The starting design was an 80-residue minibinder with three helices, all of them resting against its target, a bacterial semialdehyde dehydrogenase NAD-binding domain-containing protein.

The target sequence was: MSRELVTYIVLGSAERLKKLKCPKSNNTEEFIFANFPNNKVSEKQIDDLVTKSNGKLIVFLPPSTFPSTLAKKSLKKISMIDLSTWGWFKFNDNKDIIKNIKKISASLRNIPQLEQGIFFSKRLYFSVGGIGKFQSNPFNELSKRFYSRIDPQNPLPALIIKTKNLNIF

The binder began as: SEAYLDWLLENPGSPEYRRWRRRQRRAEIRELRAYLRGAKRRFRRLRRDHSGDSAADLARYRRNFEAGYRDAMAELRALL

Here is the predicted structure of the unmutated complex.
Amino acid sequence: MSRELVTYIVLGSAERLKKLKCPKSNNTEEFIFANFPNNKVSEKQIDDLVTKSNGKLIVFLPPSTFPSTLAKKSLKKISMIDLSTWGWFKFNDNKDIIKNIKKISASLRNIPQLEQGIFFSKRLYFSVGGIGKFQSNPFNELSKRFYSRIDPQNPLPALIIKTKNLNIF
Amino acid sequence: SEAYLDWLLENPGSPEYRRWRRRQRRAEIRELRAYLRGAKRRFRRLRRDHSGDSAADLARYRRNFEAGYRDAMAELRALL
Repeated sequence: MSRELVTYIVLGSAERLKKLKCPKSNNTEEFIFANFPNNKVSEKQIDDLVTKSNGKLIVFLPPSTFPSTLAKKSLKKISMIDLSTWGWFKFNDNKDIIKNIKKISASLRNIPQLEQGIFFSKRLYFSVGGIGKFQSNPFNELSKRFYSRIDPQNPLPALIIKTKNLNIF
Repeated sequence: SEAYLDWLLENPGSPEYRRWRRRQRRAEIRELRAYLRGAKRRFRRLRRDHSGDSAADLARYRRNFEAGYRDAMAELRALL
């Protein structure tokens, strides 16, 4: 039981995160806000938050998303397995928000977009040196580092989209 | 199977759950030992693969490896 905890790290600006209510952490779920002052992403801050987290699995989310009940259930099951793993979530079905061009790009690159989130074992994260360089497709380098170690899981049930602005800022 | 795993998660007091947890603990010990054994070589490979990155970035990657190593050692100690 001690290793079933999932940590959700929400990556957002101070302004975006101020408008959100941070969900209460419990015995199986921990929520952490990665507040980026002056809209400036800090790779060091991201790595430090993963280091301080208590979960076996870590999930990076933009402020526009929230894990669905099905996504949470799937993550809890994965957390019970003592294997290094990573992956992402399916695109949300909302065509008004999720553009077809992003779906096509994601399919061709086989890496997650920001609004798809990304999850990974904390141990795997450290074994590849952490986040690496945070770019405009913020999961690009991290995914490439994970691919050098293991293939991802099949995508999990989609996240809930709460706002139209899918970016961190 | 997924159905059996669902049943196990709903029955944490059962003998079946305790037996399953013991198997997971043993598997985790094996994985931790393998991770720790290969850590130095993995870090050297990471440095080589990213040798063009800044000194500050390379130092951050090193700190992450050290944090992972420390966490793995502590976790192994707690399981033994």

Nothing here was measured: every structure and every effect on binding is a computed prediction.

Binder helix 1 paired E2 and D6 with target K77 and laid L9 against target M80. Helix 2 ran from that methionine past target R123 to V128 and R145. Helix 3 set R60, Y61 and N64 against target D47 and the glycine-rich loop spanning G129 to G132. Each round made two substitutions in the baseline, the best design up to that point.

Round 1, D6N + E28R, was predicted to diminish binding. Binder N6 offered target K77 a hydrogen bond where the aspartate had formed a salt bridge. Binder E28 had paired with target R123, and the arginine put a like charge there instead. Either lost bridge could have mattered, and the starting design remained the baseline.

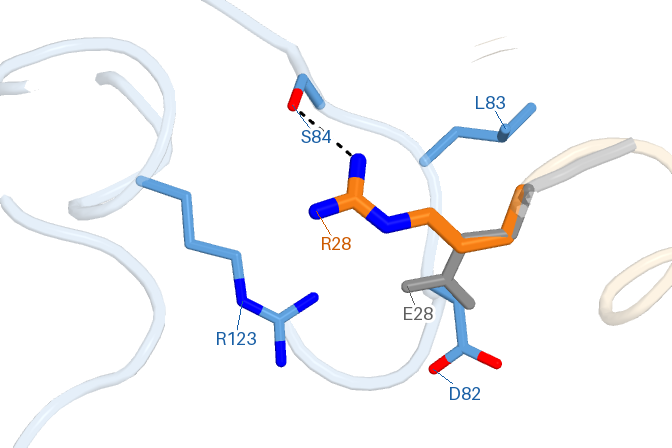
E28R near target D82, L83, S84 and R123, with the old binder laid onto the new pose, the old side chain gray, the new one orange and target residues blue. Here and below, any dashes link polar atoms that lie close in one sampled model; the discussion ignores those that don't recur across predictions.

In round 2, L32Q + N64Y was predicted to diminish binding sharply. Binder L32 had rested on target R123, while N64 had hydrogen-bonded to target D47 and the G129 backbone. The variant could not be placed reliably, so its contacts were unknown. A tyrosine may have been too bulky for the asparagine's site, though the polar glutamine could also have contributed.

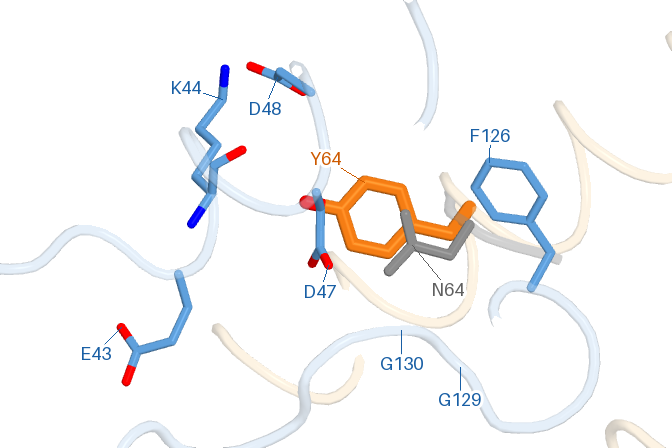
N64Y near target D47, F126, G129 and G130, with the variant laid onto the earlier pose.

Round 3 brought A27R + L32I and a predicted boost to binding. Binder A27 had made no lasting contact, but the longer arginine reached the backbone of target I81 with a hydrogen bond. Binder I32 lay against target R123 just as leucine had. The added bond was a plausible explanation, although neither substitution was tested alone. Both were carried into the new baseline.

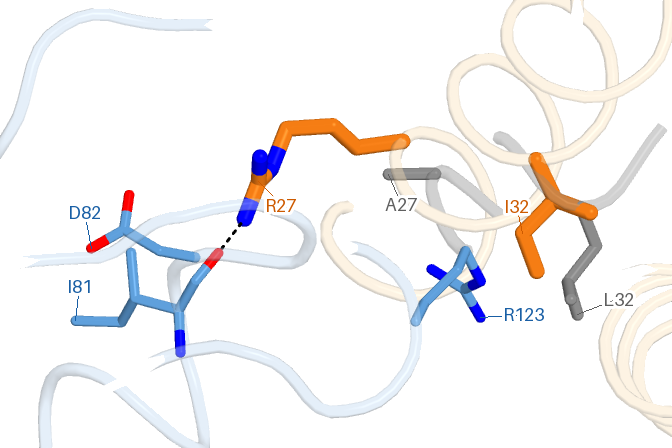
A27R and L32I with target I81, D82 and R123.

With R21Y + Y61H in round 4, predicted binding diminished greatly. Binder Y21 leaned on target R3, removing a clash of like charges. However, binder Y61 had covered target G129, G132 and R145 and hydrogen-bonded to that arginine, whereas the smaller histidine made only a hydrogen bond to the G129 backbone. Losing the hold on R145 seemed the likelier cost.

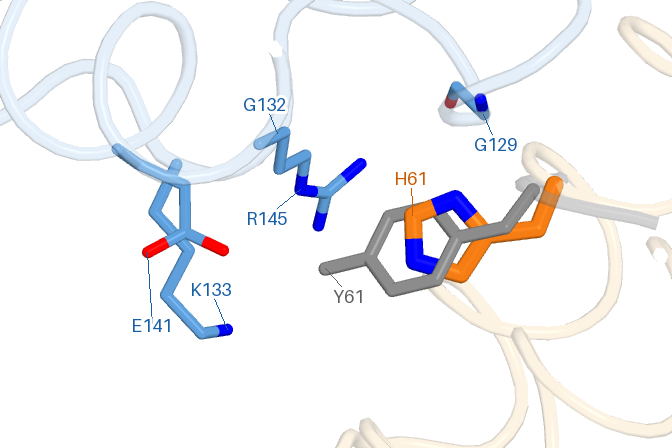
Y61H with target G129, G132, E141 and R145.

Round 5 tried E28K + L46Y, which was predicted to diminish binding. Binder K28 exchanged the glutamate's salt bridge to target R3 for one to D82, but came close to positively charged R123. Binder Y46 lay on target R145 instead of V128. The binder shifted and its R27 lost the bond to target I81, perhaps because the larger ring needed room.

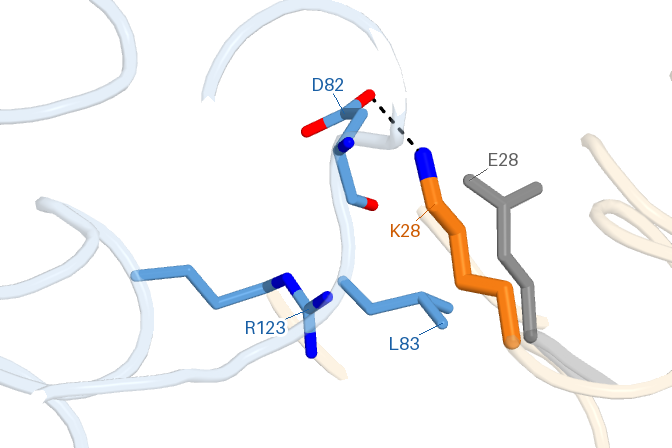
E28K near target D82, L83 and R123, with the old binder laid onto the new pose.

Y61Q + A72W, in round 6, left predicted binding about the same. Binder Q61 kept the tyrosine's contact with target G129 and G132 and its hydrogen bond to R145, suggesting that this bond mattered more than the ring. Binder W72 spread over target L83, S84 and R123, which alanine had at most grazed. With no net gain, neither substitution was kept.

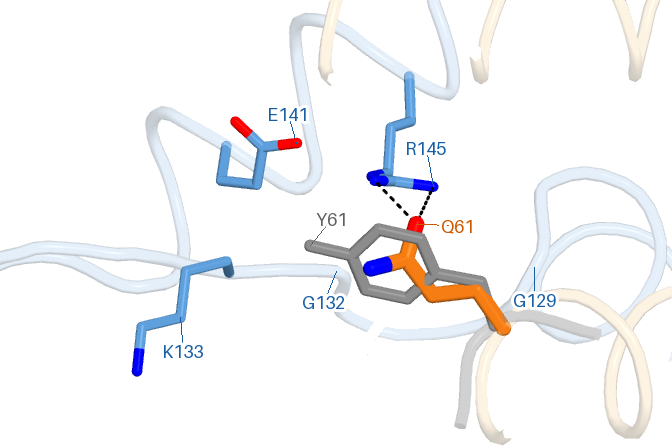
Y61Q with target G129, G132, E141 and R145.

For round 7, L9Y + E75Q, the prediction was diminished binding. Binder Y9 stayed on target M80 but moved from K77 to K76. Binder E75 had formed salt bridges with target K56 and R123, and the neutral glutamine managed only a hydrogen bond to R123. That basic patch probably preferred a full negative charge.

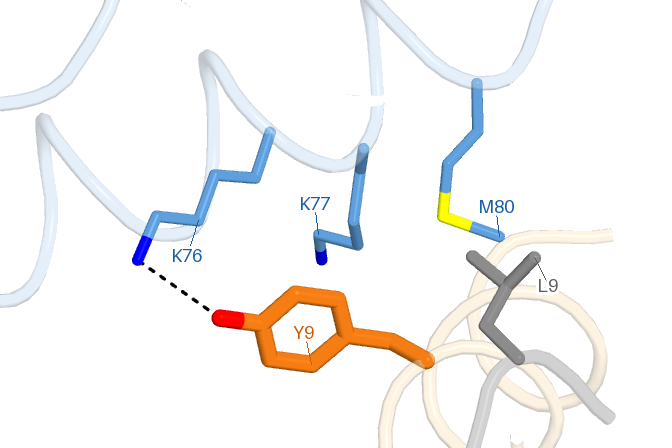
L9Y with target K76, K77 and M80.

Round 8 combined R21Q + I32F and was predicted to diminish binding severely. Binder Q21 no longer sat against the like charge of target R3, but found no other partner. Binder F32 still rested on target R123, while D6 lost a salt bridge to target K73. The ring may have fitted poorly, but these contacts did not explain so large a drop.

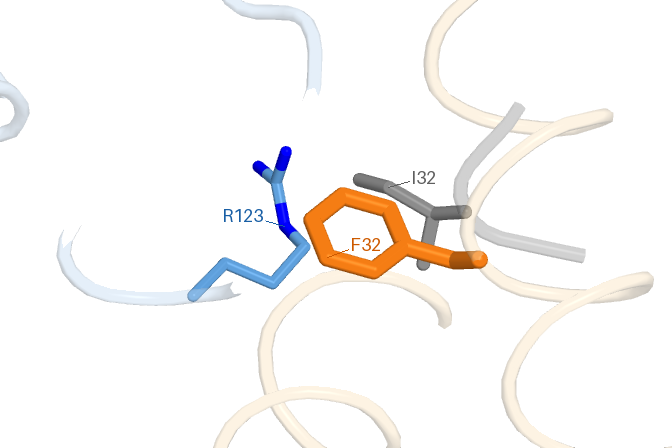
I32F with target R123.

Predicted binding was essentially unchanged by E28W + R60V in round 9. Binder W28 gave up a salt bridge but lay across target R3, M80 and L83 and hydrogen-bonded to the M80 backbone. Binder V60 was too short to keep the arginine's salt bridge to target D47 or its bond to the G132 backbone. A gain may have offset a loss, and the baseline stayed.

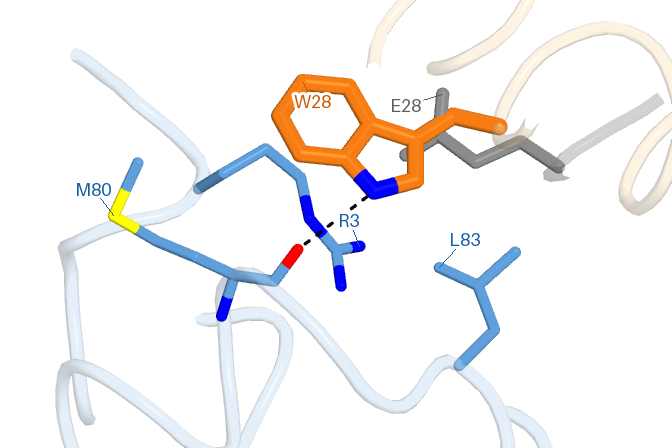
E28W with target R3, M80 and L83.

In round 10, E28K + R47L was predicted to boost binding. Binder K28 replaced the bridge to target R3 with one to E4, hydrogen-bonded to the M80 backbone and stayed on L83, despite the like charge of K56 nearby. Binder W20 and R27 also settled against target I81. Binder position 47 made no lasting contact before or after, so any effect there was presumably indirect. The same lysine had fared differently alongside L46Y, a reminder that context mattered. Both substitutions joined the baseline.

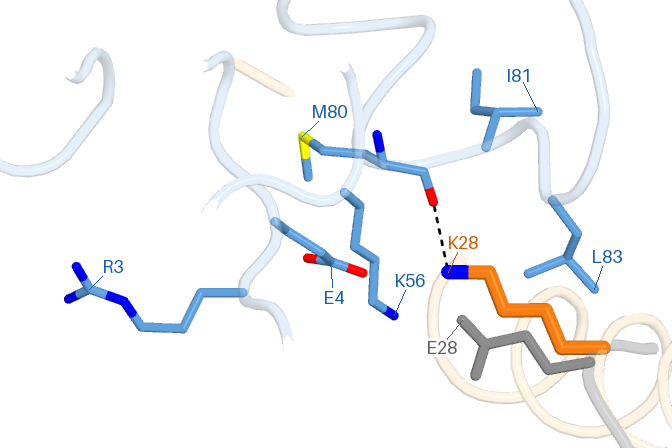
E28K with target R3, E4, K56, M80 and L83.

Round 11, K28Y + N64Q, was predicted to diminish binding steeply. Binder Y28 hydrogen-bonded to target R123 but lost the lysine's links to E4 and M80. Binder Q64 still touched target D47 and G129, yet made neither of the asparagine's hydrogen bonds. One extra methylene may have been enough to misplace the amide, although both losses could have counted.

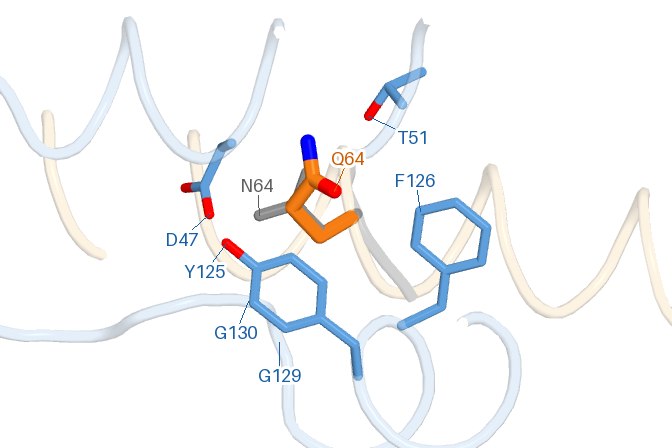
N64Q with target D47, F126, G129 and G130.

H50A + D53W made little difference to predicted binding in round 12. Binder A50 lost the histidine's hydrogen bond to target E141 and its contact with R145. In the binder's loop, W53 lay on target G132 and K133, where aspartate had hardly reached the surface. The changes may have cancelled, or both sites may have mattered little. Neither was retained.

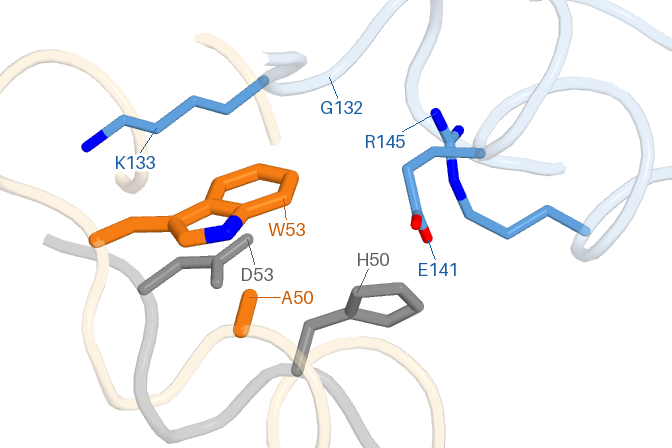
D53W and H50A with target G132, K133, E141 and R145.

Round 13 paired Y17F + A72K, and predicted binding diminished dramatically. Binder F17 lost what little contact the tyrosine had with target M80. Binder K72 gained a hydrogen bond to target S84 but brought a positive charge close to R123 and R149. Since the much larger tryptophan had been tolerated here, charge was a likelier problem than size.

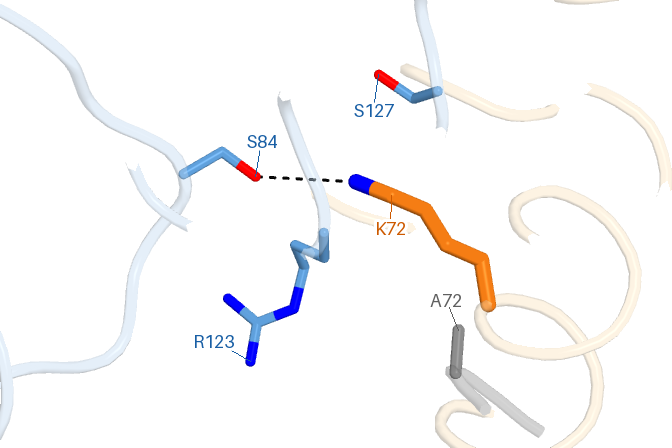
A72K with target S84, R123 and S127.

In round 14, K28R + L46I was predicted to leave binding much as it was. Binder R28 reproduced the lysine's contacts with target E4, M80 and L83, and binder I46 sat on target V128 like the leucine. Preserving charge at one site and aliphatic bulk at the other apparently preserved the fit. The baseline did not change.

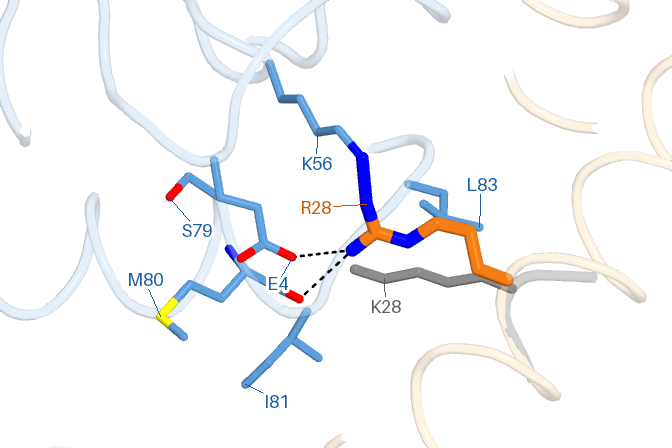
K28R with target E4, K56, M80 and L83.

W20I + L46W, in round 15, was predicted to diminish binding heavily. Binder W20 had covered target M80 and I81, and the smaller isoleucine held on to neither. Binder W46 left target V128 for G132 and R145. The binder shifted, as it had with tyrosine at this position, suggesting that large rings were awkward there, though the uncovered hydrophobic patch could also have been costly.

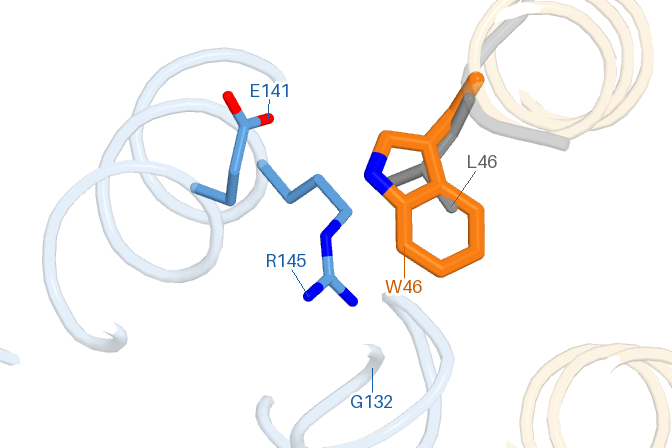
L46W near target G132, E141 and R145, with the old binder laid onto the new pose.

Round 16 introduced D53E + F65D and was predicted to diminish binding. The longer binder E53 reached target R145 for a salt bridge, but also approached negatively charged E141. Binder D65 lost the phenylalanine's contact with target S127 and only brushed F126. Replacing an interface ring with a small charged group probably cost more than the new bridge returned.

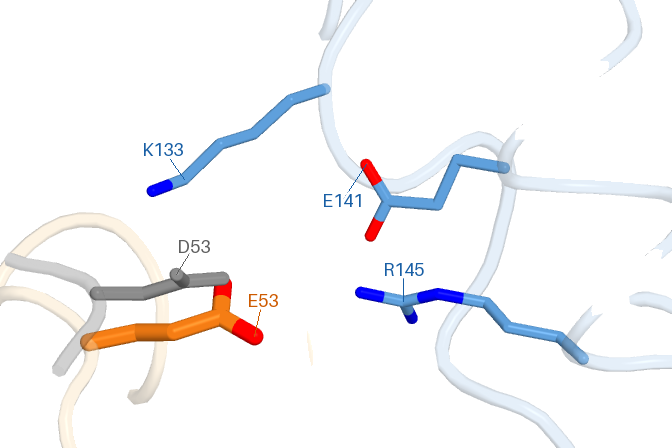
D53E with target K133, E141 and R145.

For Y61H + N64K in round 17, the model predicted greatly diminished binding. These binder positions had supplied hydrogen bonds to target R145, D47 and G129. No dependable placement emerged, so the new contacts could not be read. Each position had already featured in large drops, and the two effects could not be separated.

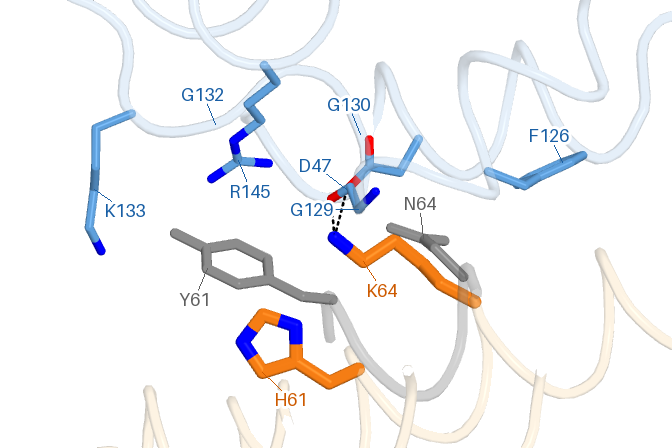
N64K and Y61H with target D47, F126, G129, G132 and R145.

The best design overall was the baseline from round 10, carrying A27R + E28K + L32I + R47L. It was predicted to bind better than the start, and its interface was modelled with confidence.

Its sequence was: SEAYLDWLLENPGSPEYRRWRRRQRRRKIREIRAYLRGAKRRFRRLLRDHSGDSAADLARYRRNFEAGYRDAMAELRALL

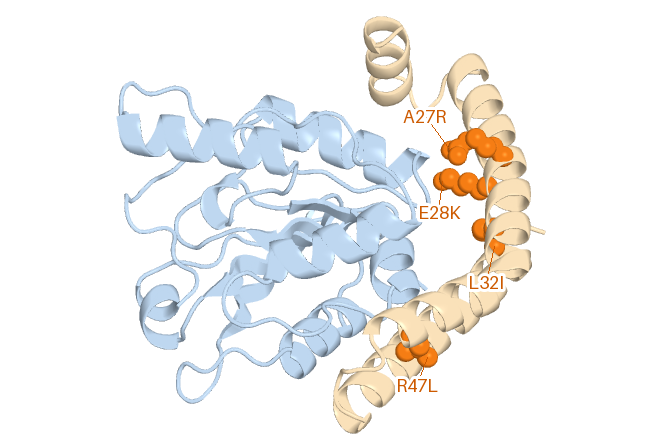
The whole final complex, with the target pale blue, the binder pale orange and the side chains that differ from the start as orange spheres.

So what did this target want? With substitutions always paired, the answer for each position remained an inference. At the target's glycine-rich loop, the predictions favored asparagine at binder position 64, bonding to target D47 and G129; all three variants that replaced it suffered large predicted losses. Beside it, they favored tyrosine or glutamine at binder 61, able to hydrogen-bond to target R145, and phenylalanine over aspartate at 65.

Around target M80 and I81, they favored hydrophobic cover from binder L9 and W20, with long side chains at 27 and 28 donating hydrogen bonds to the target backbone. Arginine suited 27, and lysine or arginine suited 28 when it could reach target E4. Medium-sized aliphatic residues fitted binder 32, against target R123, and 46, against target V128, while acids at binder 6 and 75 complemented the target's basic patches.

The things to avoid, according to these predictions, were aromatic rings at binder 32 and 46, histidine at 61, anything larger than asparagine at 64, neutralizing those acids, and adding positive charge beside target R123.